Ornithine carbamoyltransferase is the enzyme that makes citrulline from ornithine and carbamoyl phosphate. The site considered here is mostly helical, with nonpolar side chains alongside charged ones and a short loop.

Target sequence, possibly one domain of the enzyme: MPITNHQLPKLKVVFLGEGNNVANSWILGAGILGLNLTICAPQGYEPDKKIYQEGKKIAQKTGAKITVSDNPQEAVKNADILYTDVWVSMSDEKKVDLEERRKIFQPYQLNTQLLNKAKPNCKVMHCLPAHRGEEITDEVMDGPNSIVFDQAENRLHLQKALLVQLLE

Starting design, a 65-residue minibinder: SADDRVIELVRDFVLAVVEAAENGETEEDRDRIEEMYRDIERAAREAGRELLIEFAKNFAEQNLQ

The predicted pose of the binder on its target:
Amino acid sequence: MPITNHQLPKLKVVFLGEGNNVANSWILGAGILGLNLTICAPQGYEPDKKIYQEGKKIAQKTGAKITVSDNPQEAVKNADILYTDVWVSMSDEKKVDLEERRKIFQPYQLNTQLLNKAKPNCKVMHCLPAHRGEEITDEVMDGPNSIVFDQAENRLHLQKALLVQLLE
Amino acid sequence: SADDRVIELVRDFVLAVVEAAENGETEEDRDRIEEMYRDIERAAREAGRELLIEFAKNFAEQNLQ
């Protein structure tokens, strides 16, 4: 079934974490598909300017709304999808102060308190592997809103999972 | 416009990839998707939208065998 802007509800997607390559994929994909996306990142950890500007330029043509926020409590309100990723990639583990990084990102943890501010049927997604107790809690990861394990096992992709969800 | 053309090509590509992944990718799907990707490469380079080439490549690699 083809997807058009007329057939898509204005889904609200919130990405919690660093504006990394996963966030970049969301920005461009949301722009192309006409979705409402918020990248919710701490100050200093925002997405790449070129990617963000490209996404906003595409969004002007497709009707998408793409924003950046540093306020997770407000950003997650009424979200249809909450997506998160590791706070420190394996390649960065020796380059950063892990304790300081945890302090900076702790307010962005996808936990029950944040999830409760989203829509009741909000879907929780992660591109695995996850660091349980860091970016996402066990309660949320294993909870009823999580579709982390229901996606294609080794091919979990934000755009594919989103399109399947919209069509169903 | 050139920009509108690129955006449309990428949308069509995304939809074709999703359909192939859901229904089981055939050799015809692979050939069609590869041709669509080359169309994106040409159009995006002409429009100065090279970031969309990388997006399309990653999307296909992440969703297809």

All structures and outcomes below come from prediction, and none has been measured. Each round is compared with the parent, the best design up to that point.

## Round 1: Position 1

Changing serine 1 to tyrosine is expected to hurt. At the binder's tip, serine grazes target Lys61, whereas tyrosine finds no steady partner. The binder shifts and its Glu22, Leu52 and Gln62 lose packing contacts, which may explain the cost.

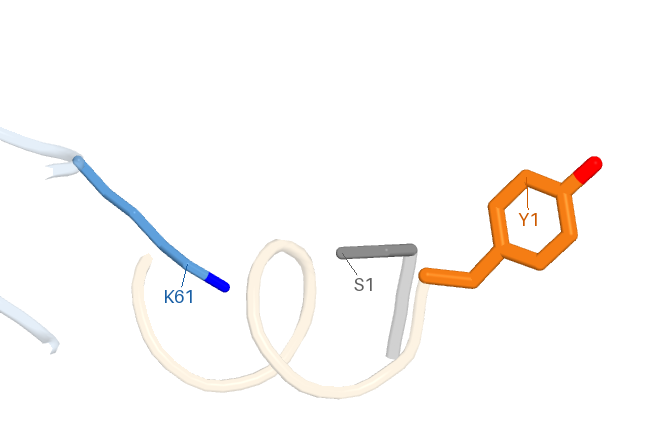
Serine 1 to tyrosine near target Lys61, with the old side chain gray, the new one orange and target residues blue. Throughout, dashed lines are the polar contacts of just the one model drawn; some don't hold up in repeat predictions, and the text doesn't count them.

## Round 2: Position 7

Isoleucine 7 to tryptophan, in the first helix, is expected to hurt greatly. Isoleucine rests against target Ile58 and Lys61; with tryptophan, the binder cannot be placed reliably. The double ring is probably too large for this space.

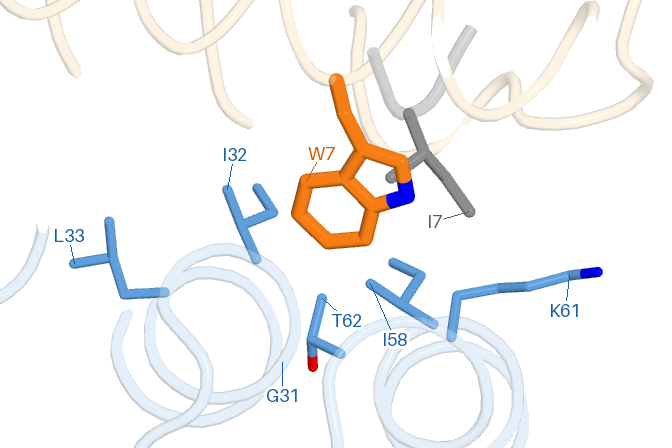
Isoleucine 7 to tryptophan among target Ile32, Ile58, Lys61 and Thr62.

## Round 3: Positions 18 and 59

Together, valine 18 to tyrosine and phenylalanine 59 to serine are expected to hurt severely. In the parent, first-helix Val18 meets target Leu163 and third-helix Phe59 meets target Gln159. The variant has no dependable binding mode. Crowding at one position or lost packing at the other could be responsible.

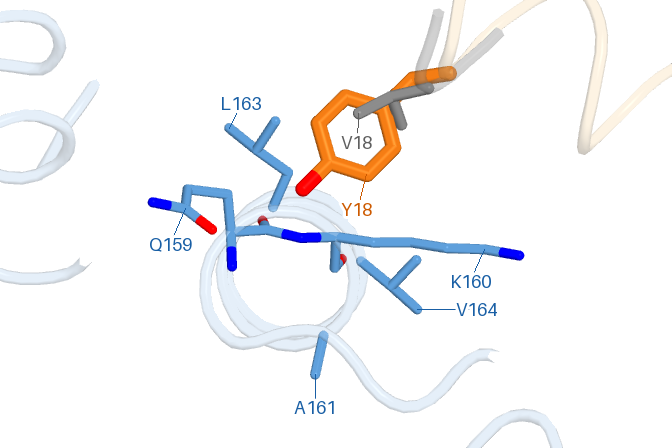
Valine 18 to tyrosine, overlaid on the parent's pose, near target Gln159, Lys160 and Leu163.

## Round 4: Position 55

The replacement of phenylalanine 55 with alanine is expected to hurt badly. The ring reaches from the third helix to target Leu28 and Gly29, and without it no convincing complex emerges. Glycine leaves room on a helix surface that a ring can cover and a methyl group probably cannot.

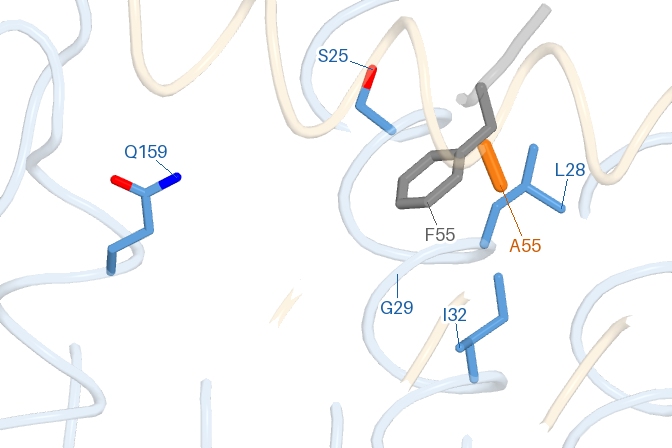
Phenylalanine 55 to alanine opposite target Ser25, Leu28 and Gly29.

## Round 5: Position 51

Leucine 51 to glutamine, also in the third helix, is expected to hurt. Leucine lies against target Ile51 and Glu54, while glutamine only brushes target Leu28, Lys50 and Ile51. Although binder Ile7 gains contact with target Ile32, a polar amide seems ill suited to this partly nonpolar spot.

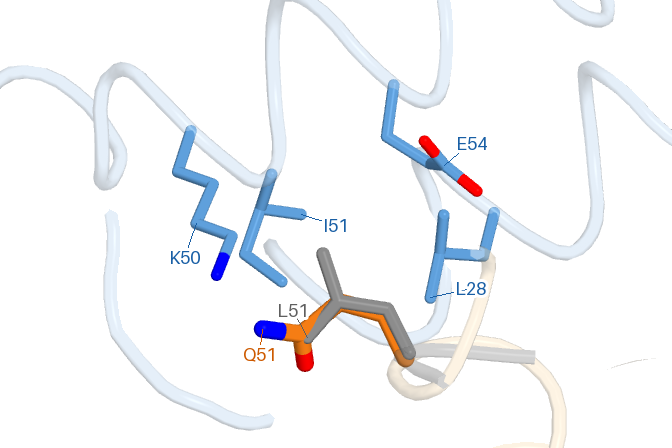
Leucine 51 to glutamine beside target Leu28, Lys50, Ile51 and Glu54.

## Round 6: Positions 11 and 18

Arginine 11 to lysine and valine 18 to serine, both in the first helix, are jointly expected to help. Lysine keeps arginine's contact with target Ile32. Serine trades valine's packing against target Leu163 for light contact with Leu156, Gln159 and Leu163.

The binder resettles: its Ile7 and Leu52 reach target Ile32, its Ala21 moves from target Lys160 to Leu156, and its Glu22 and Gln62 lose packing. Better burial of target Ile32 may be the benefit, though neither replacement can be credited alone. Both are carried forward.

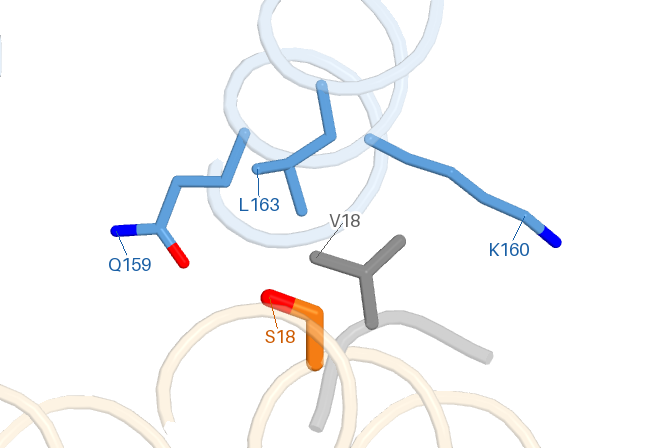
Valine 18 to serine near target Gln159, Lys160 and Leu163.

## Round 7: Position 15

Changing leucine 15 to phenylalanine is expected to help. This first-helix residue exchanges target Leu163 for Leu162 as the pose moves again, and binder Ala21 loses target Leu156. The broader ring plausibly fits this nonpolar patch better. Phe15 joins the parent.

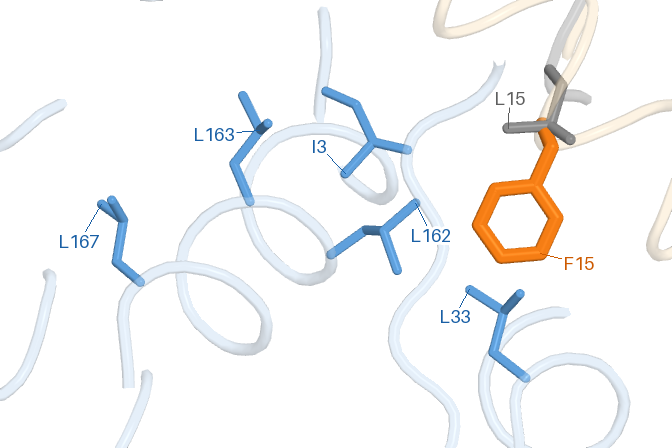
Leucine 15 to phenylalanine among target Ile3, Leu33, Leu162 and Leu163.

## Round 8: Position 51

Leucine 51 to proline is expected to hurt. The parent's leucine contacts target Lys50, Ile51 and Glu54, and proline keeps only Glu54. Its ring also constrains the backbone, which may disturb the early part of the third helix.

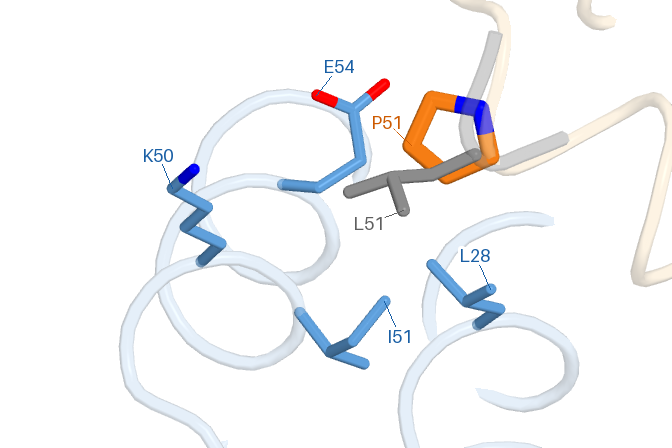
Leucine 51 to proline facing target Lys50, Ile51 and Glu54.

## Round 9: Positions 49 and 55

Combining arginine 49 to tyrosine with phenylalanine 55 to asparagine is expected to hurt greatly. In the parent, loop residue Arg49 forms a salt bridge with target Glu54, despite lying near the like-charged Lys57, and binder Phe55 covers target Ser25, Leu28, Gly29 and Leu158. The variant's placement is uncertain. Round 4 suggests that losing the ring could suffice, leaving the salt bridge's value unresolved.

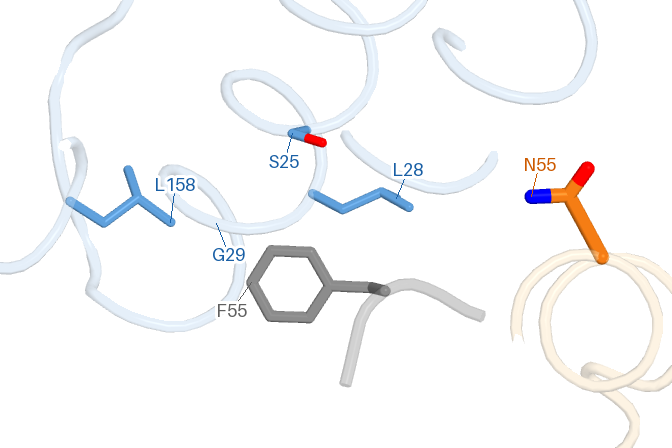
Phenylalanine 55 to asparagine, overlaid on the parent's pose, with target Ser25, Leu28, Gly29 and Leu158.

## Round 10: Position 14

In the first helix, valine 14 to isoleucine is expected to help. Valine scarcely reaches target Leu33, whereas isoleucine settles against both Ile32 and Leu33. One extra carbon appears to close a hydrophobic gap, and this variant becomes the parent.

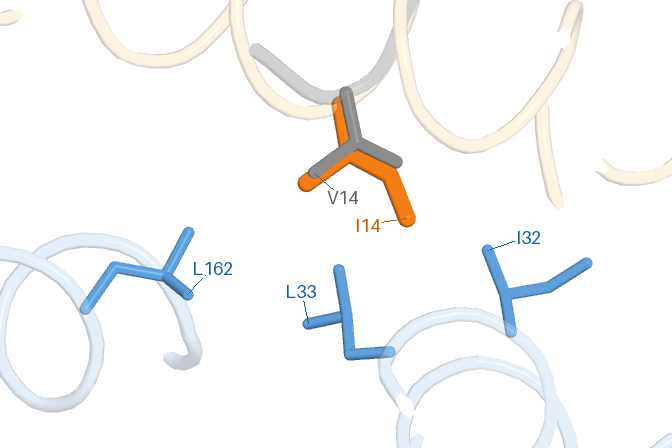
Valine 14 to isoleucine beside target Ile32, Leu33 and Leu162.

## Round 11: Position 51

Leucine 51 to alanine is expected to make little difference. Packing against target Ile51 and Glu54 gives way to glancing contact with these and Leu28. Leucine's bulk thus seems dispensable, suggesting that glutamine and proline suffer from their own chemistry more than from lost contact.

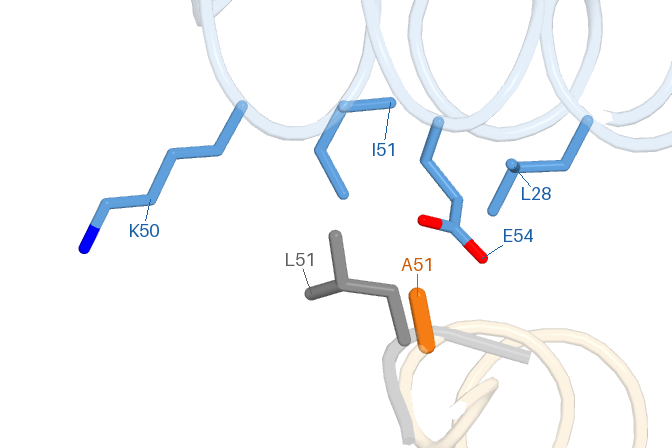
Leucine 51 to alanine near target Leu28, Ile51 and Glu54.

## Round 12: Position 51

Changing leucine 51 to tyrosine is expected to hurt. Tyrosine retains target Ile51 and Glu54 and adds Lys50, so the contacts alone do not explain the result. A large ring with a polar tip may be awkward to accommodate here.

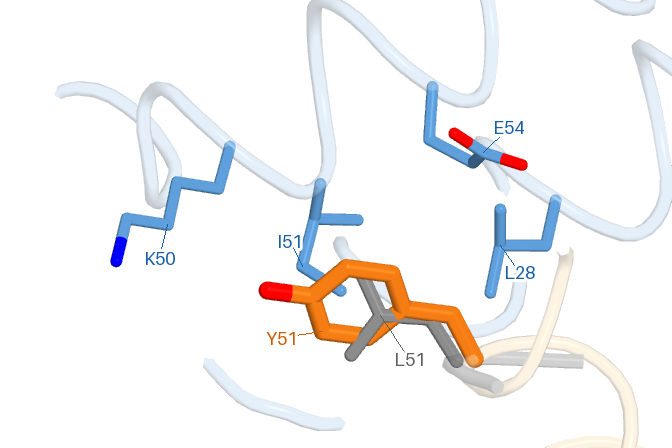
Leucine 51 to tyrosine with target Lys50, Ile51 and Glu54.

## Round 13: Position 63

Asparagine 63 to leucine, late in the third helix, is expected neither to help nor to hurt. Asparagine skims the target loop at Arg155, Leu156 and His157. Leucine leans on Leu156, and binder Phe15 gains target Leu33. The added contacts bring no evident advantage, so the parent stays.

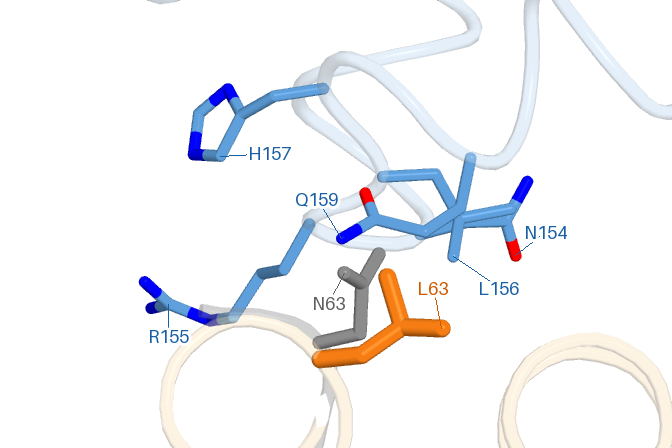
Asparagine 63 to leucine beside target Arg155, Leu156 and His157.

## Round 14: Positions 7 and 19

Isoleucine 7 to lysine with glutamate 19 to isoleucine, both in the first helix, is expected to hurt severely. The parent's Ile7 nestles among target Ile32, Ile58, Lys61 and Thr62, while its Glu19 has no lasting contact. No trustworthy pose remains. Placing a positive charge in a largely nonpolar space near target Lys61 is the likelier cause, though it is not tested alone.

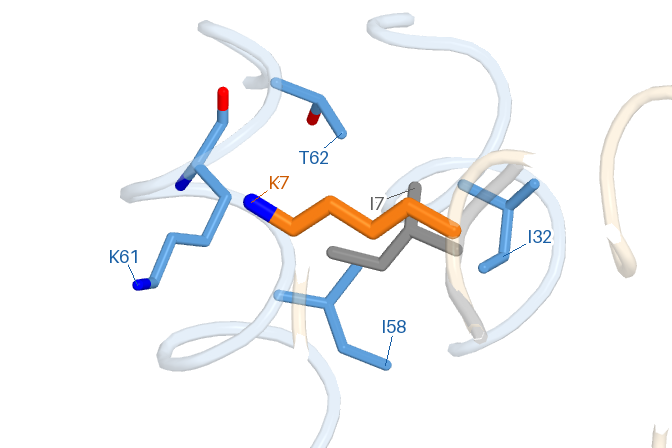
Isoleucine 7 to lysine, overlaid on the parent's pose, among target Ile32, Ile58, Lys61 and Thr62.

## Round 15: Position 46

Glutamate 46 to valine is expected to be neutral. Neither side chain engages the target steadily from the second helix, which probably explains the indifference. Binder Phe15 again picks up target Leu33, but the replacement is not kept.

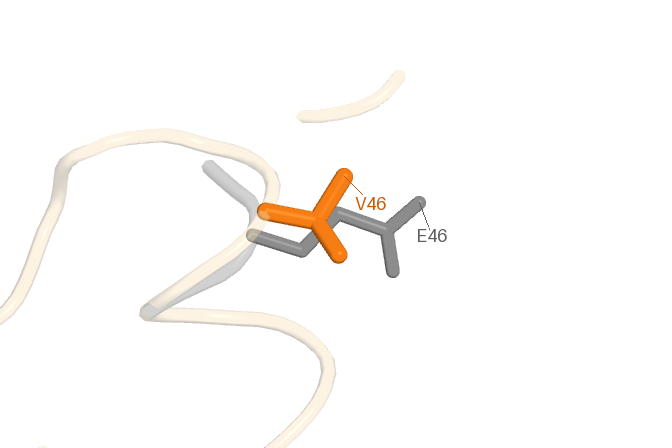
Glutamate 46 to valine, with no target residue close enough to draw.

## Round 16: Position 22

Little change is expected from glutamate 22 to arginine. The first-helix glutamate only grazes target Leu156, Gln159 and Leu163, and arginine holds no steady contact. Charge seems unimportant at this margin, and the parent is retained.

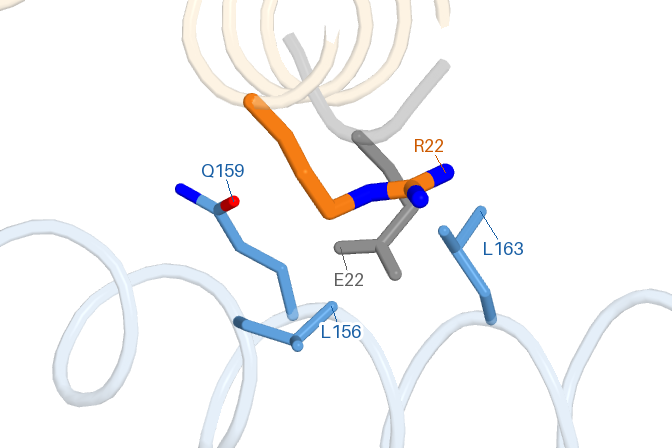
Glutamate 22 to arginine near target Leu156, Gln159 and Leu163.

## What the target favors

The best design is that of round 10, carrying Lys11, Ile14, Phe15 and Ser18. It is predicted to be far better than the start, with a confidently modelled interface.

Final sequence: SADDRVIELVKDFIFAVSEAAENGETEEDRDRIEEMYRDIERAAREAGRELLIEFAKNFAEQNLQ

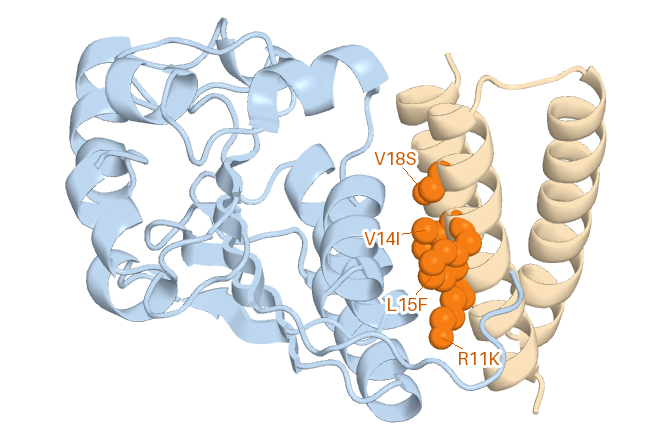
The final complex, with the target pale blue, the binder pale orange and side chains that differ from the start as orange spheres.

The predictions favor a nonpolar face, built from the binder's first and third helices, around target Ile32. Binder Ile7, Val10, Lys11, Ile14 and Leu52 all converge on that residue. Nearby, binder Phe55 covers target Ser25, Leu28 and Gly29, Phe15 meets target Leu8 and Leu162, and Phe59 meets target Leu158. Binder Asp3 and Arg49 form salt bridges with target Lys61 and Glu54 respectively, and binder Ser18 shares a backbone hydrogen bond with target Gln159, though none of these polar links is tested alone.

The preferred side chains are isoleucine at binder positions 7 and 14 and phenylalanine at 15 and 55, with Lys11 and Ser18 supported only as a pair. Position 51 accepts leucine or alanine but disfavors glutamine, proline and tyrosine, while the replacements tried at 22, 46 and 63 offer no clear gain. The predictions argue against tyrosine at position 1 and, most strongly, against removing the ring at 55 or placing great bulk, and probably positive charge, at 7.